Side-chain recognition between a helical minibinder and RsfS

The target, ribosomal silencing factor RsfS from Alphaproteobacteria: MSVKNKTSSTRGAFLKVICKVLDDNKAIDVTVIDLVDKTSFSDHMIVASGTSQRHLLALGDYVQKTAHKLGHTYVRIEGKENGADWILVDLGNLIVHLFRPETRQLYDLENMWSTPLLVARRG

The starting minibinder: PSLEEARERYLRARERVRRQRERARREEDEEEAERLWRELRGLFRELFAEGIELRRAMEEEERRRRQ

The two are predicted to dock like this:
Amino acid sequence: MSVKNKTSSTRGAFLKVICKVLDDNKAIDVTVIDLVDKTSFSDHMIVASGTSQRHLLALGDYVQKTAHKLGHTYVRIEGKENGADWILVDLGNLIVHLFRPETRQLYDLENMWSTPLLVARRG
Amino acid sequence: PSLEEARERYLRARERVRRQRERARREEDEEEAERLWRELRGLFRELFAEGIELRRAMEEEERRRRQ
């Protein structure tokens, strides 16, 4: 049986392209969080910051356009209507959170899921 | 809340996000699907809040064990 690279390779390539689009458009602190063993709803999460409401909206639009160009038909974007301090882009196995810096710090998502919250290995 | 209570609340919030995403993806009526997707941000906010609470409970337990 040949190696099945489509799912894993496609997710890796897609993840890299989304990170690059954010980087190219001046997103701040683009961080990937691996969720494979930590949640049941997504394989990866990207967290990034924007400098203004308008910047967050632009970043969200770029992510959506890029996903469509790559053939992803499942793209949902939320948060554009409420003063944009947090935009959620749901791409299925990849979820992107775009925050103003203060909102990002409040949620601390990198640290929340960078350790095993579900397994108290010493407790 | 205790560490165990915080963990259970976090797990419950996580499951709600999973179920809501699945419901919204399967919904064929566009108005209802839009409603379900709009509600998803609220569920993520709850998940994040429970995650923060769980983190704080873990840190407090660690602090107590050092004393």
């Amino acid at each position: 049986m040949s190696v099945k690279n489509k799912t894993s390779s496609t997710r890796g390539a897609f993840l890299k392209v989304i990170c690059k689009v954010l980087d190219d458009n001046k997103a701040i602190d683009v961080t990937v969080i691996d969720l494979v063993d930590k949640t049941s709803f997504s394989d990866h999460m990207i967290v990034a910051s924007g400098t203004s409401q308008r910047h967050l909206l632009a970043l969200g639009d770029y992510v959506q356009k890029t996903a469509h160009k790559l053939g992803h038909t499942y793209v949902r974007i939320e948060g554009k209507e409420n003063g944009a301090d947090w935009i959620l882009v749901d791409l299925g196995n990849l979820i992107v959170h775009l925050f103003r810096p203060e909102t990002r710090q409040l949620y601390d998502l990198e640290n929340m899921w960078s350790t095993p919250l579900l397994v108290a290995r010493r407790g | 809340p205790s560490l165990e209570e915080a963990r259970e609340r976090y797990l419950r919030a996580r499951e709600r996000v999973r179920r809501q995403r699945e419901r919204a993806r399967r919904e064929e009526d566009e108005e209802e699907a839009e409603r379900l997707w709009r509600e998803l941000r609220g569920l993520f906010r709850e998940l994040f809040a429970e995650g923060i609470e769980l983190r704080r409970a873990m840190e407090e337990e660690e602090r107590r064990r050092r004393q």

The site centred on a strand surface bearing target W86, L88, I95 and H97. Around it lay a loop carrying F41, a polar patch containing R76, E78 and D90, and a stretch from Y107 to L118 that ran from helix into loop. The binder met these with two helices. All structures and binding outcomes here are computer predictions, with none measured. Each step mutated the incumbent, the best binder up to that point.

Step 1. G51N added a side chain in helix 2, where glycine had only grazed target M112. The mutation was predicted to be neutral, and the incumbent stayed. The asparagine hydrogen-bonded to the backbone of target Y107 and lay against M112, as binder L47 and F48 now did too. Burying an amide may have cost as much as these contacts returned.

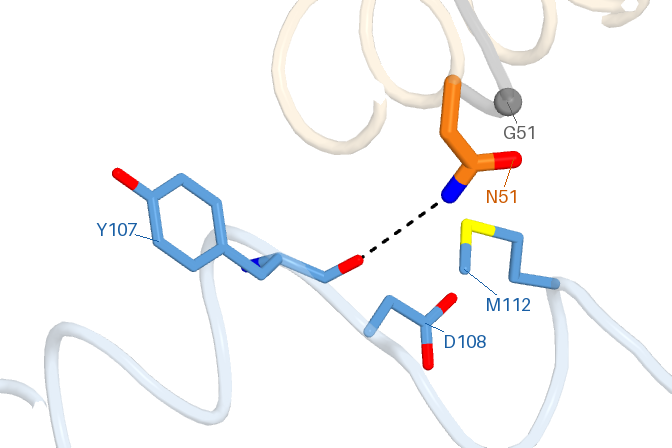
G51N beside target Y107, D108 and M112, with the old side chain gray, the new one orange and target residues blue. Here and below, any dashes link polar atoms that lie close in one sampled model; a bond that most other predictions lack is treated as absent in the text.

Step 2. W37D replaced a helix 2 tryptophan that rested on target R76 and D90. Predicted affinity was lower. No reliable pose emerged, but aspartate would have removed a broad ring and brought negative charge near the target's acidic E78 and D90.

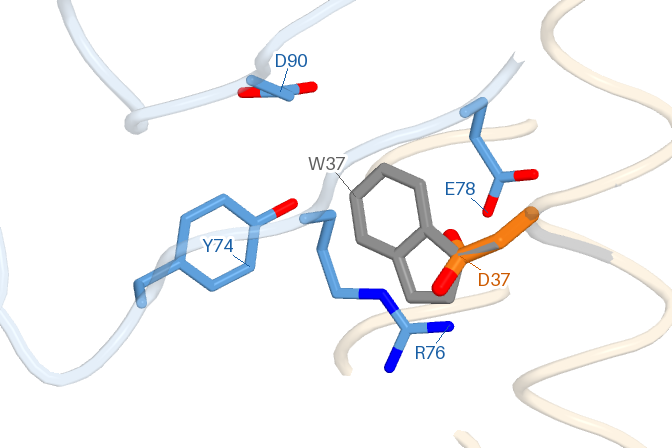
W37D, overlaid on the incumbent's pose, with target Y74, R76, E78 and D90.

Step 3. F48L altered the helix 2 residue lying against target W86, Y107 and L109. It was predicted to be deleterious, and the binder's placement became uncertain. Leucine, though hydrophobic, probably could not match a flat ring in this aromatic setting.

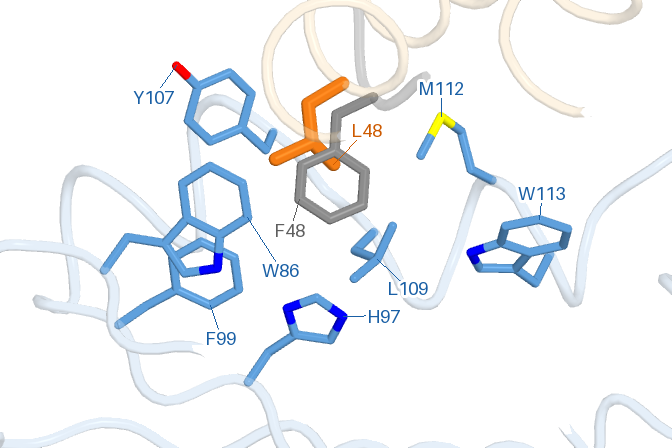
F48L among target W86, F99, Y107 and L109.

Step 4. R41T/R45G shortened two helix 2 arginines. Binder R41 had touched target E78, G79 and L88, while R45 lay on target W86 and hydrogen-bonded to Y107. The pair was predicted to be damaging and gave no dependable pose. Lost reach could have been responsible, as could glycine's tendency to loosen a helix.

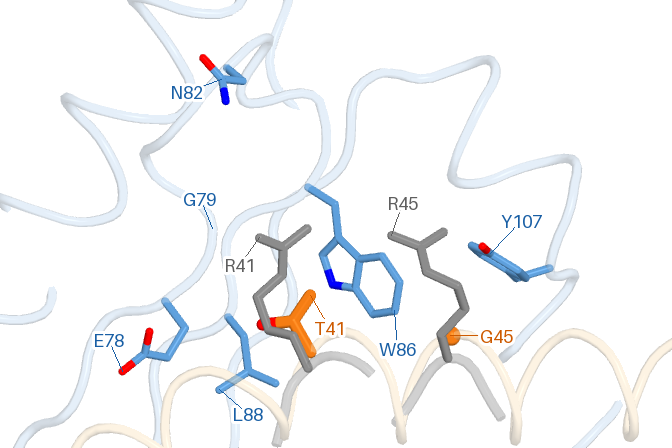
R41T/R45G near target E78, W86, L88 and Y107.

Step 5. R25E reversed the charge of a helix 1 residue that leaned on target Y74. Predicted affinity fell, and the complex could not be modelled with confidence. Repulsion from nearby target D90 was a plausible cause.

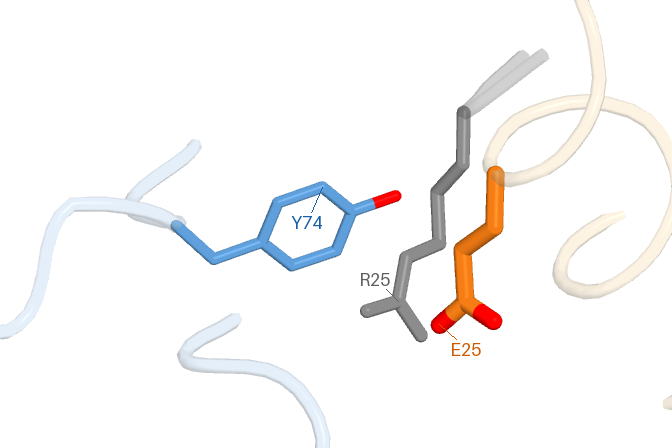
R25E next to target Y74.

Step 6. F44W enlarged the helix 2 ring seated among target F41, W86, L88 and H97. This was predicted to be beneficial, and the variant became the incumbent. Tryptophan gave up target L88 but reached M45 and I95. Fuller occupation of this hydrophobic hollow apparently outweighed two losses elsewhere: binder L11's contact with target L118, and binder E34's salt bridge to target R76.

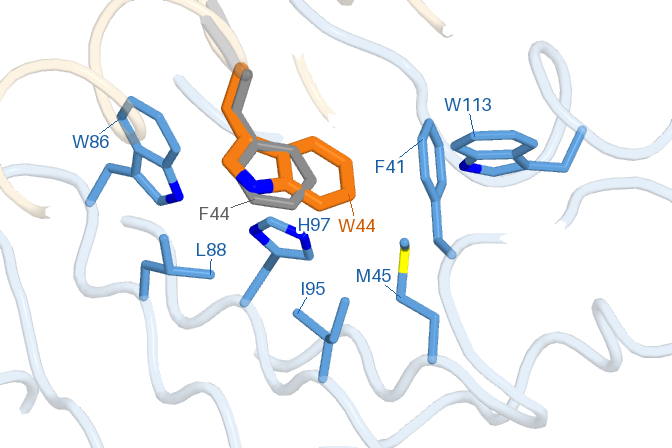
F44W among target F41, M45, W86, L88, I95 and H97.

Step 7. W44S put a small polar residue where the new tryptophan touched target F41, M45, W86, I95 and H97. Predicted affinity was much lower, with no credible pose. Serine presumably left the hollow empty, suggesting that this position anchored the binder.

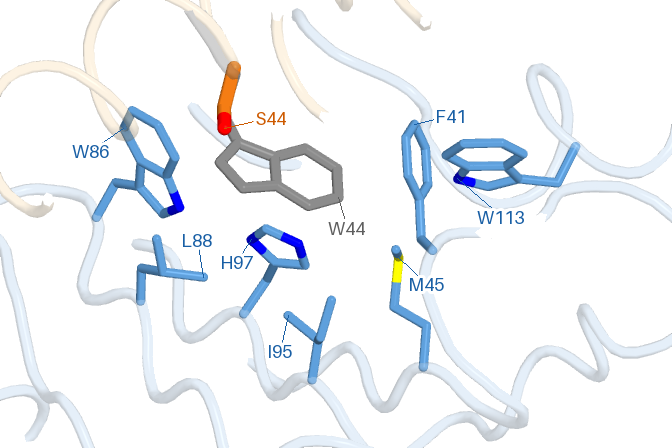
W44S, overlaid on the incumbent's pose, with target F41, M45, W86, I95 and H97.

Step 8. R14M/R41M exchanged an arginine in each helix. Binder R14 had hydrogen-bonded to the backbone of target K38 and touched F41 and W113. Binder R41 had contacted target E78, G79 and W86, with a salt bridge to E81 and a hydrogen bond to the W86 backbone. The pair was predicted to be advantageous and was carried forward. Binder M14 lay on target W113, and M41 on target E78, W86 and L88. Methionine may have supplied length without a charge to bury, although neither mutation could be credited alone.

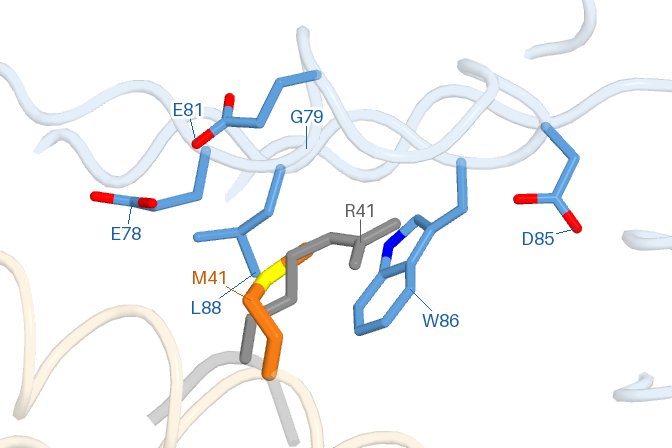
R41M with target E78, E81, W86 and L88.

Step 9. I52N made a helix 2 position polar, where isoleucine had rested on target L106 and Y107. Predicted affinity rose, giving a new incumbent. The amide hydrogen-bonded to the backbone of target Y107 and touched M112, while binder Y10 moved its hydrogen bond from target M112 to W113. Asparagine had made the same contacts from position 51 without predicted gain, so geometry or the accompanying adjustments probably mattered.

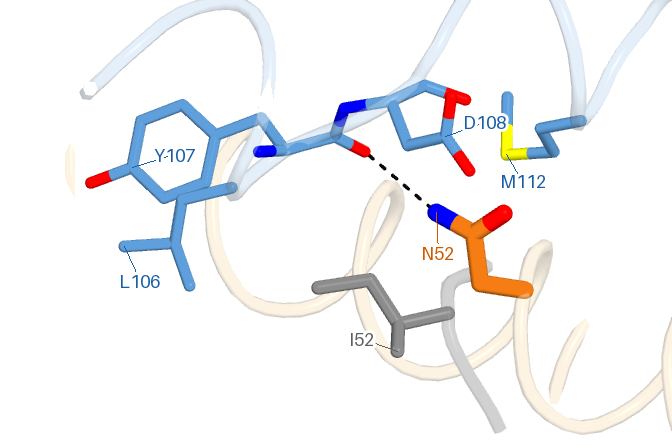
I52N beside target L106, Y107, D108 and M112.

Step 10. M14I/E30V introduced two β-branched residues. Binder M14 now touched target T39 and F41, and E30, in helix 2, formed a salt bridge with target R76. The combination was predicted to be strongly deleterious. Isoleucine held only target F41, valine found no lasting partner, and binder Y10 and V17 lost contacts. The missing salt bridge or a shifted helix 1 could each have contributed.

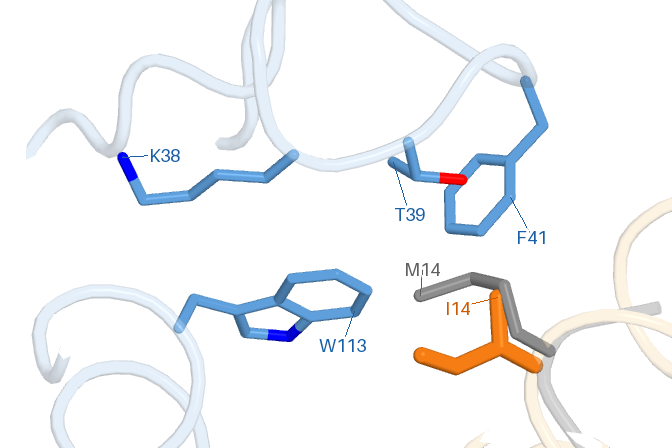
M14I near target K38, T39, F41 and W113.

Step 11. R21I/F48H changed both helices. Binder R21 had hydrogen-bonded to the backbones of target F41 and G92, paired with D90 and touched F41 and I95; F48 lay against target W86, Y107 and L109. Predicted affinity dropped sharply, and no trustworthy pose remained. Isoleucine could make none of arginine's polar bonds, and histidine brought polarity to a hydrophobic patch, so either might have sufficed.

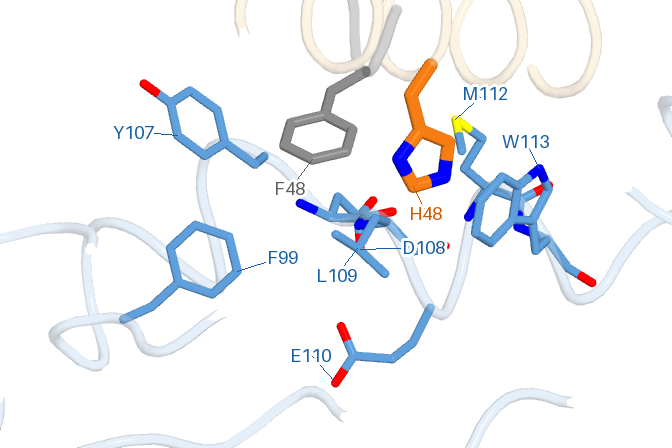
F48H, overlaid on the incumbent's pose, with target F99, Y107, L109 and M112.

Step 12. R38K/L54Y/M58F changed three positions along helix 2. Binder R38 had formed a salt bridge with target E81, L54 had touched target L117, and M58 target T115 and L117. Together they were predicted to be beneficial, and all three entered the incumbent. The lysine scarcely met the target. Binder Y54 spread over target T115, P116 and L117 and hydrogen-bonded to the P116 backbone, while F58 covered target T115 and P116. Aromatic faces suit proline rings, making these two the likelier contributors, though neither was tested separately.

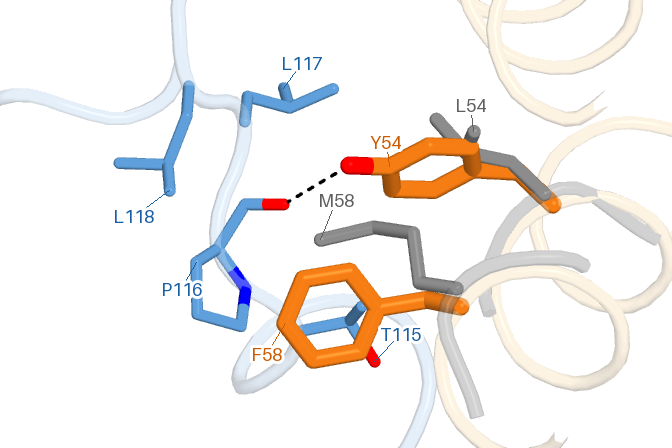
L54Y and M58F against target T115, P116, L117 and L118.

Step 13. W44Q/Y54F replaced the tryptophan in the hollow around target W86 and removed the hydroxyl from the tyrosine bonded to the target's P116 backbone. The pair was predicted to be severely damaging, and the pose was unresolved. Given the serine result, losing tryptophan was probably the main cause, leaving the hydroxyl's worth unknown.

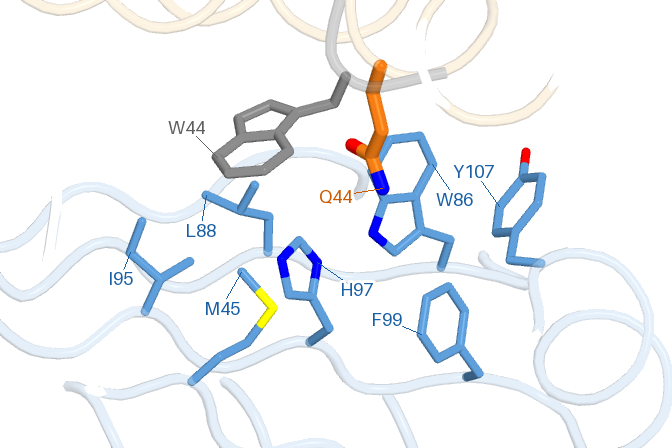
W44Q, overlaid on the incumbent's pose, with target M45, W86, L88, I95 and H97.

Step 14. W37I/F48L/N52D altered three contacts in helix 2. Binder W37 had hydrogen-bonded to target Y74 and covered R76, E78 and D90; F48 touched target W86, Y107, L109 and M112; and N52 bonded to the target's Y107 backbone. Predicted affinity was far lower, without a convincing pose. F48L had already been unfavorable alone. Losing a second ring, and placing aspartate near target D108, may have compounded it.

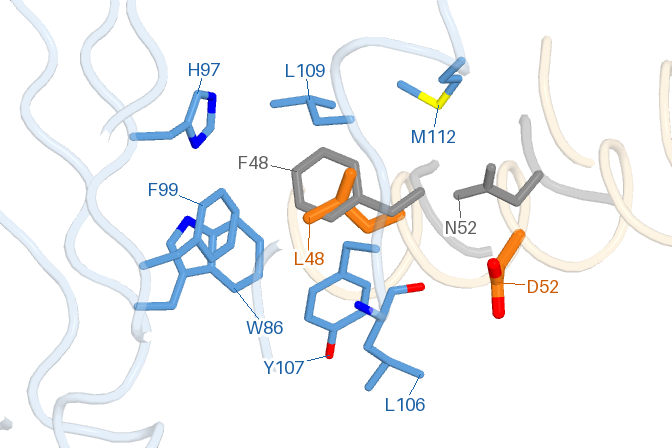
F48L and N52D near target W86, Y107, L109 and M112.

Step 15. R45M substituted the helix 2 arginine lying across target W86 and Y107. The mutation was predicted to be deleterious. Methionine retained only target W86, which suggested that arginine's greater reach, or its charge against aromatic rings, was useful here.

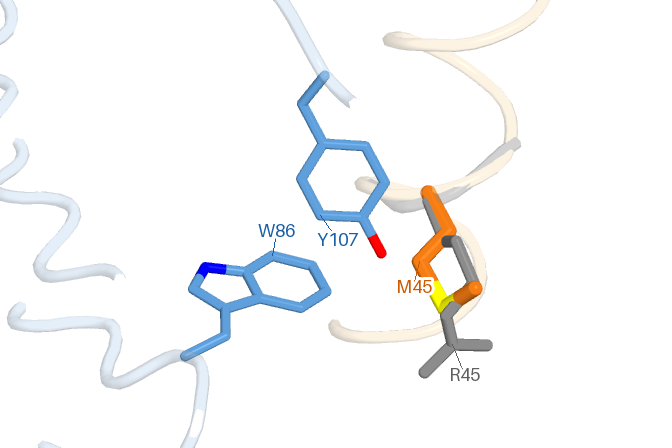
R45M beside target W86 and Y107.

Step 16. R21K/E34K introduced a lysine into each helix. Binder R21 engaged target D90, I95 and the backbones of F41 and G92, whereas E34 only brushed target R76. Predicted affinity declined. Binder K21 kept the polar bonds but lost target I95, K34 had no stable partner, and W44 lost its contact with target L88. Poorer packing or positive charge near target R76 could have explained the result.

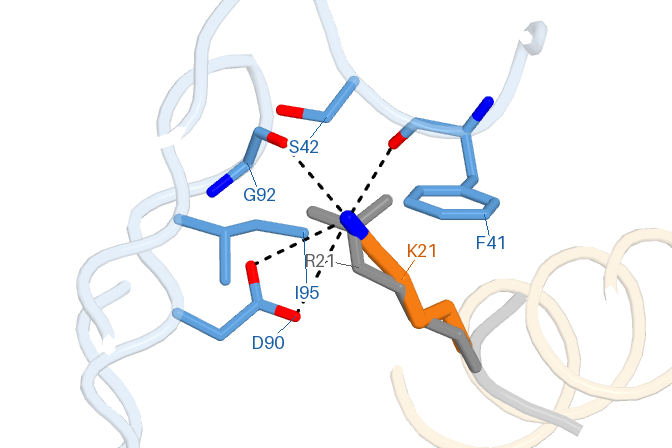
R21K with target F41, D90, G92 and I95.

Step 17. Y10F/R25Q/W44F combined two helix 1 mutations with the original ring at position 44. Binder Y10 had touched target M112 and L117, R25 had leaned on target Y74 and paired with D90, and W44 filled the hollow. The set was predicted to be damaging. Binder F10 added target W113, Q25 hydrogen-bonded to target Y74 but lost the salt bridge, and F44 kept all of tryptophan's partners. The lost charge and smaller ring were plausible causes, in keeping with steps 5 and 6.

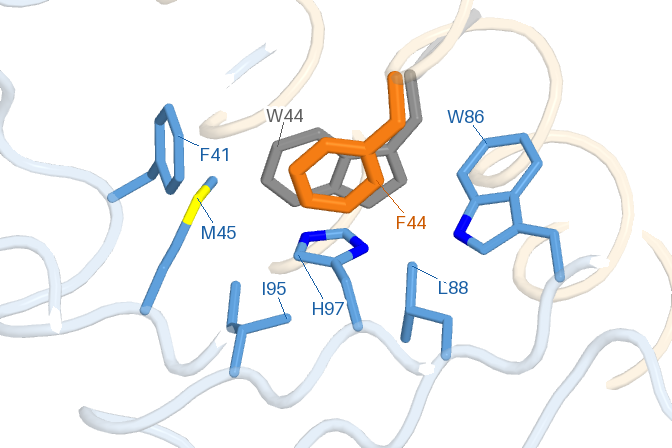
W44F among target F41, M45, W86, L88, I95 and H97.

Step 18. M14F/W44P replaced the methionine resting on target W113 and the tryptophan in the hollow. Predicted affinity was much lower, and no pose could be relied on. Proline would both vacate the hollow and disturb helix 2, probably masking any effect of the phenylalanine.

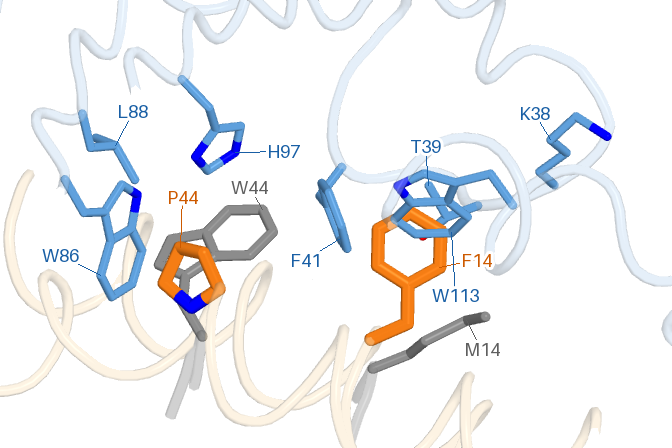
M14F/W44P, overlaid on the incumbent's pose, with target F41, W86, H97 and W113.

The best design was the incumbent from step 12, carrying R14M/R38K/R41M/F44W/I52N/L54Y/M58F. Its interface was confidently modelled, and its predicted affinity was far higher than the starting binder's.

The final sequence: PSLEEARERYLRAMERVRRQRERARREEDEEEAERLWKELMGLWRELFAEGNEYRRAFEEEERRRRQ

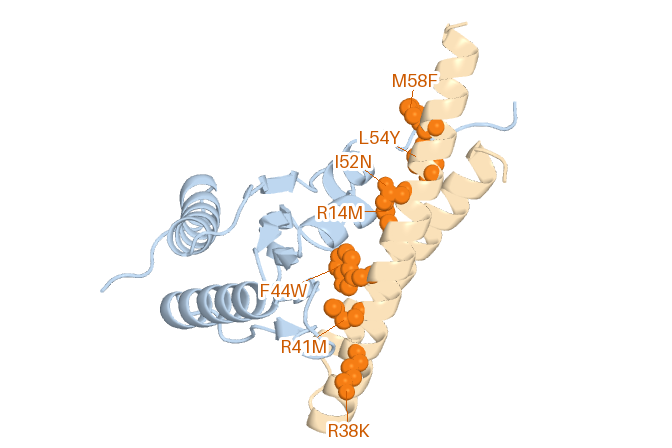
The final complex, with the target pale blue, the binder pale orange and side chains that differ from the start as orange spheres.

The predictions favored three aromatic anchors on helix 2: tryptophan at binder position 44 in the hollow between target F41, W86 and H97, phenylalanine at 48 against target Y107 and L109, and tryptophan at 37 over target R76 and D90. At the margins they favored asparagine at 52 for the target's Y107 backbone, and arginines at 25, near target D90, and at 45, across target W86 and Y107. Arginine at 21, methionines at 14 and 41, and rings at 54 and 58 over target P116 were also preferred, but only on evidence from combined mutations. The predictions argued against shrinking the anchors, putting polar residues or proline in the hollow, and bringing acidic side chains toward target D90.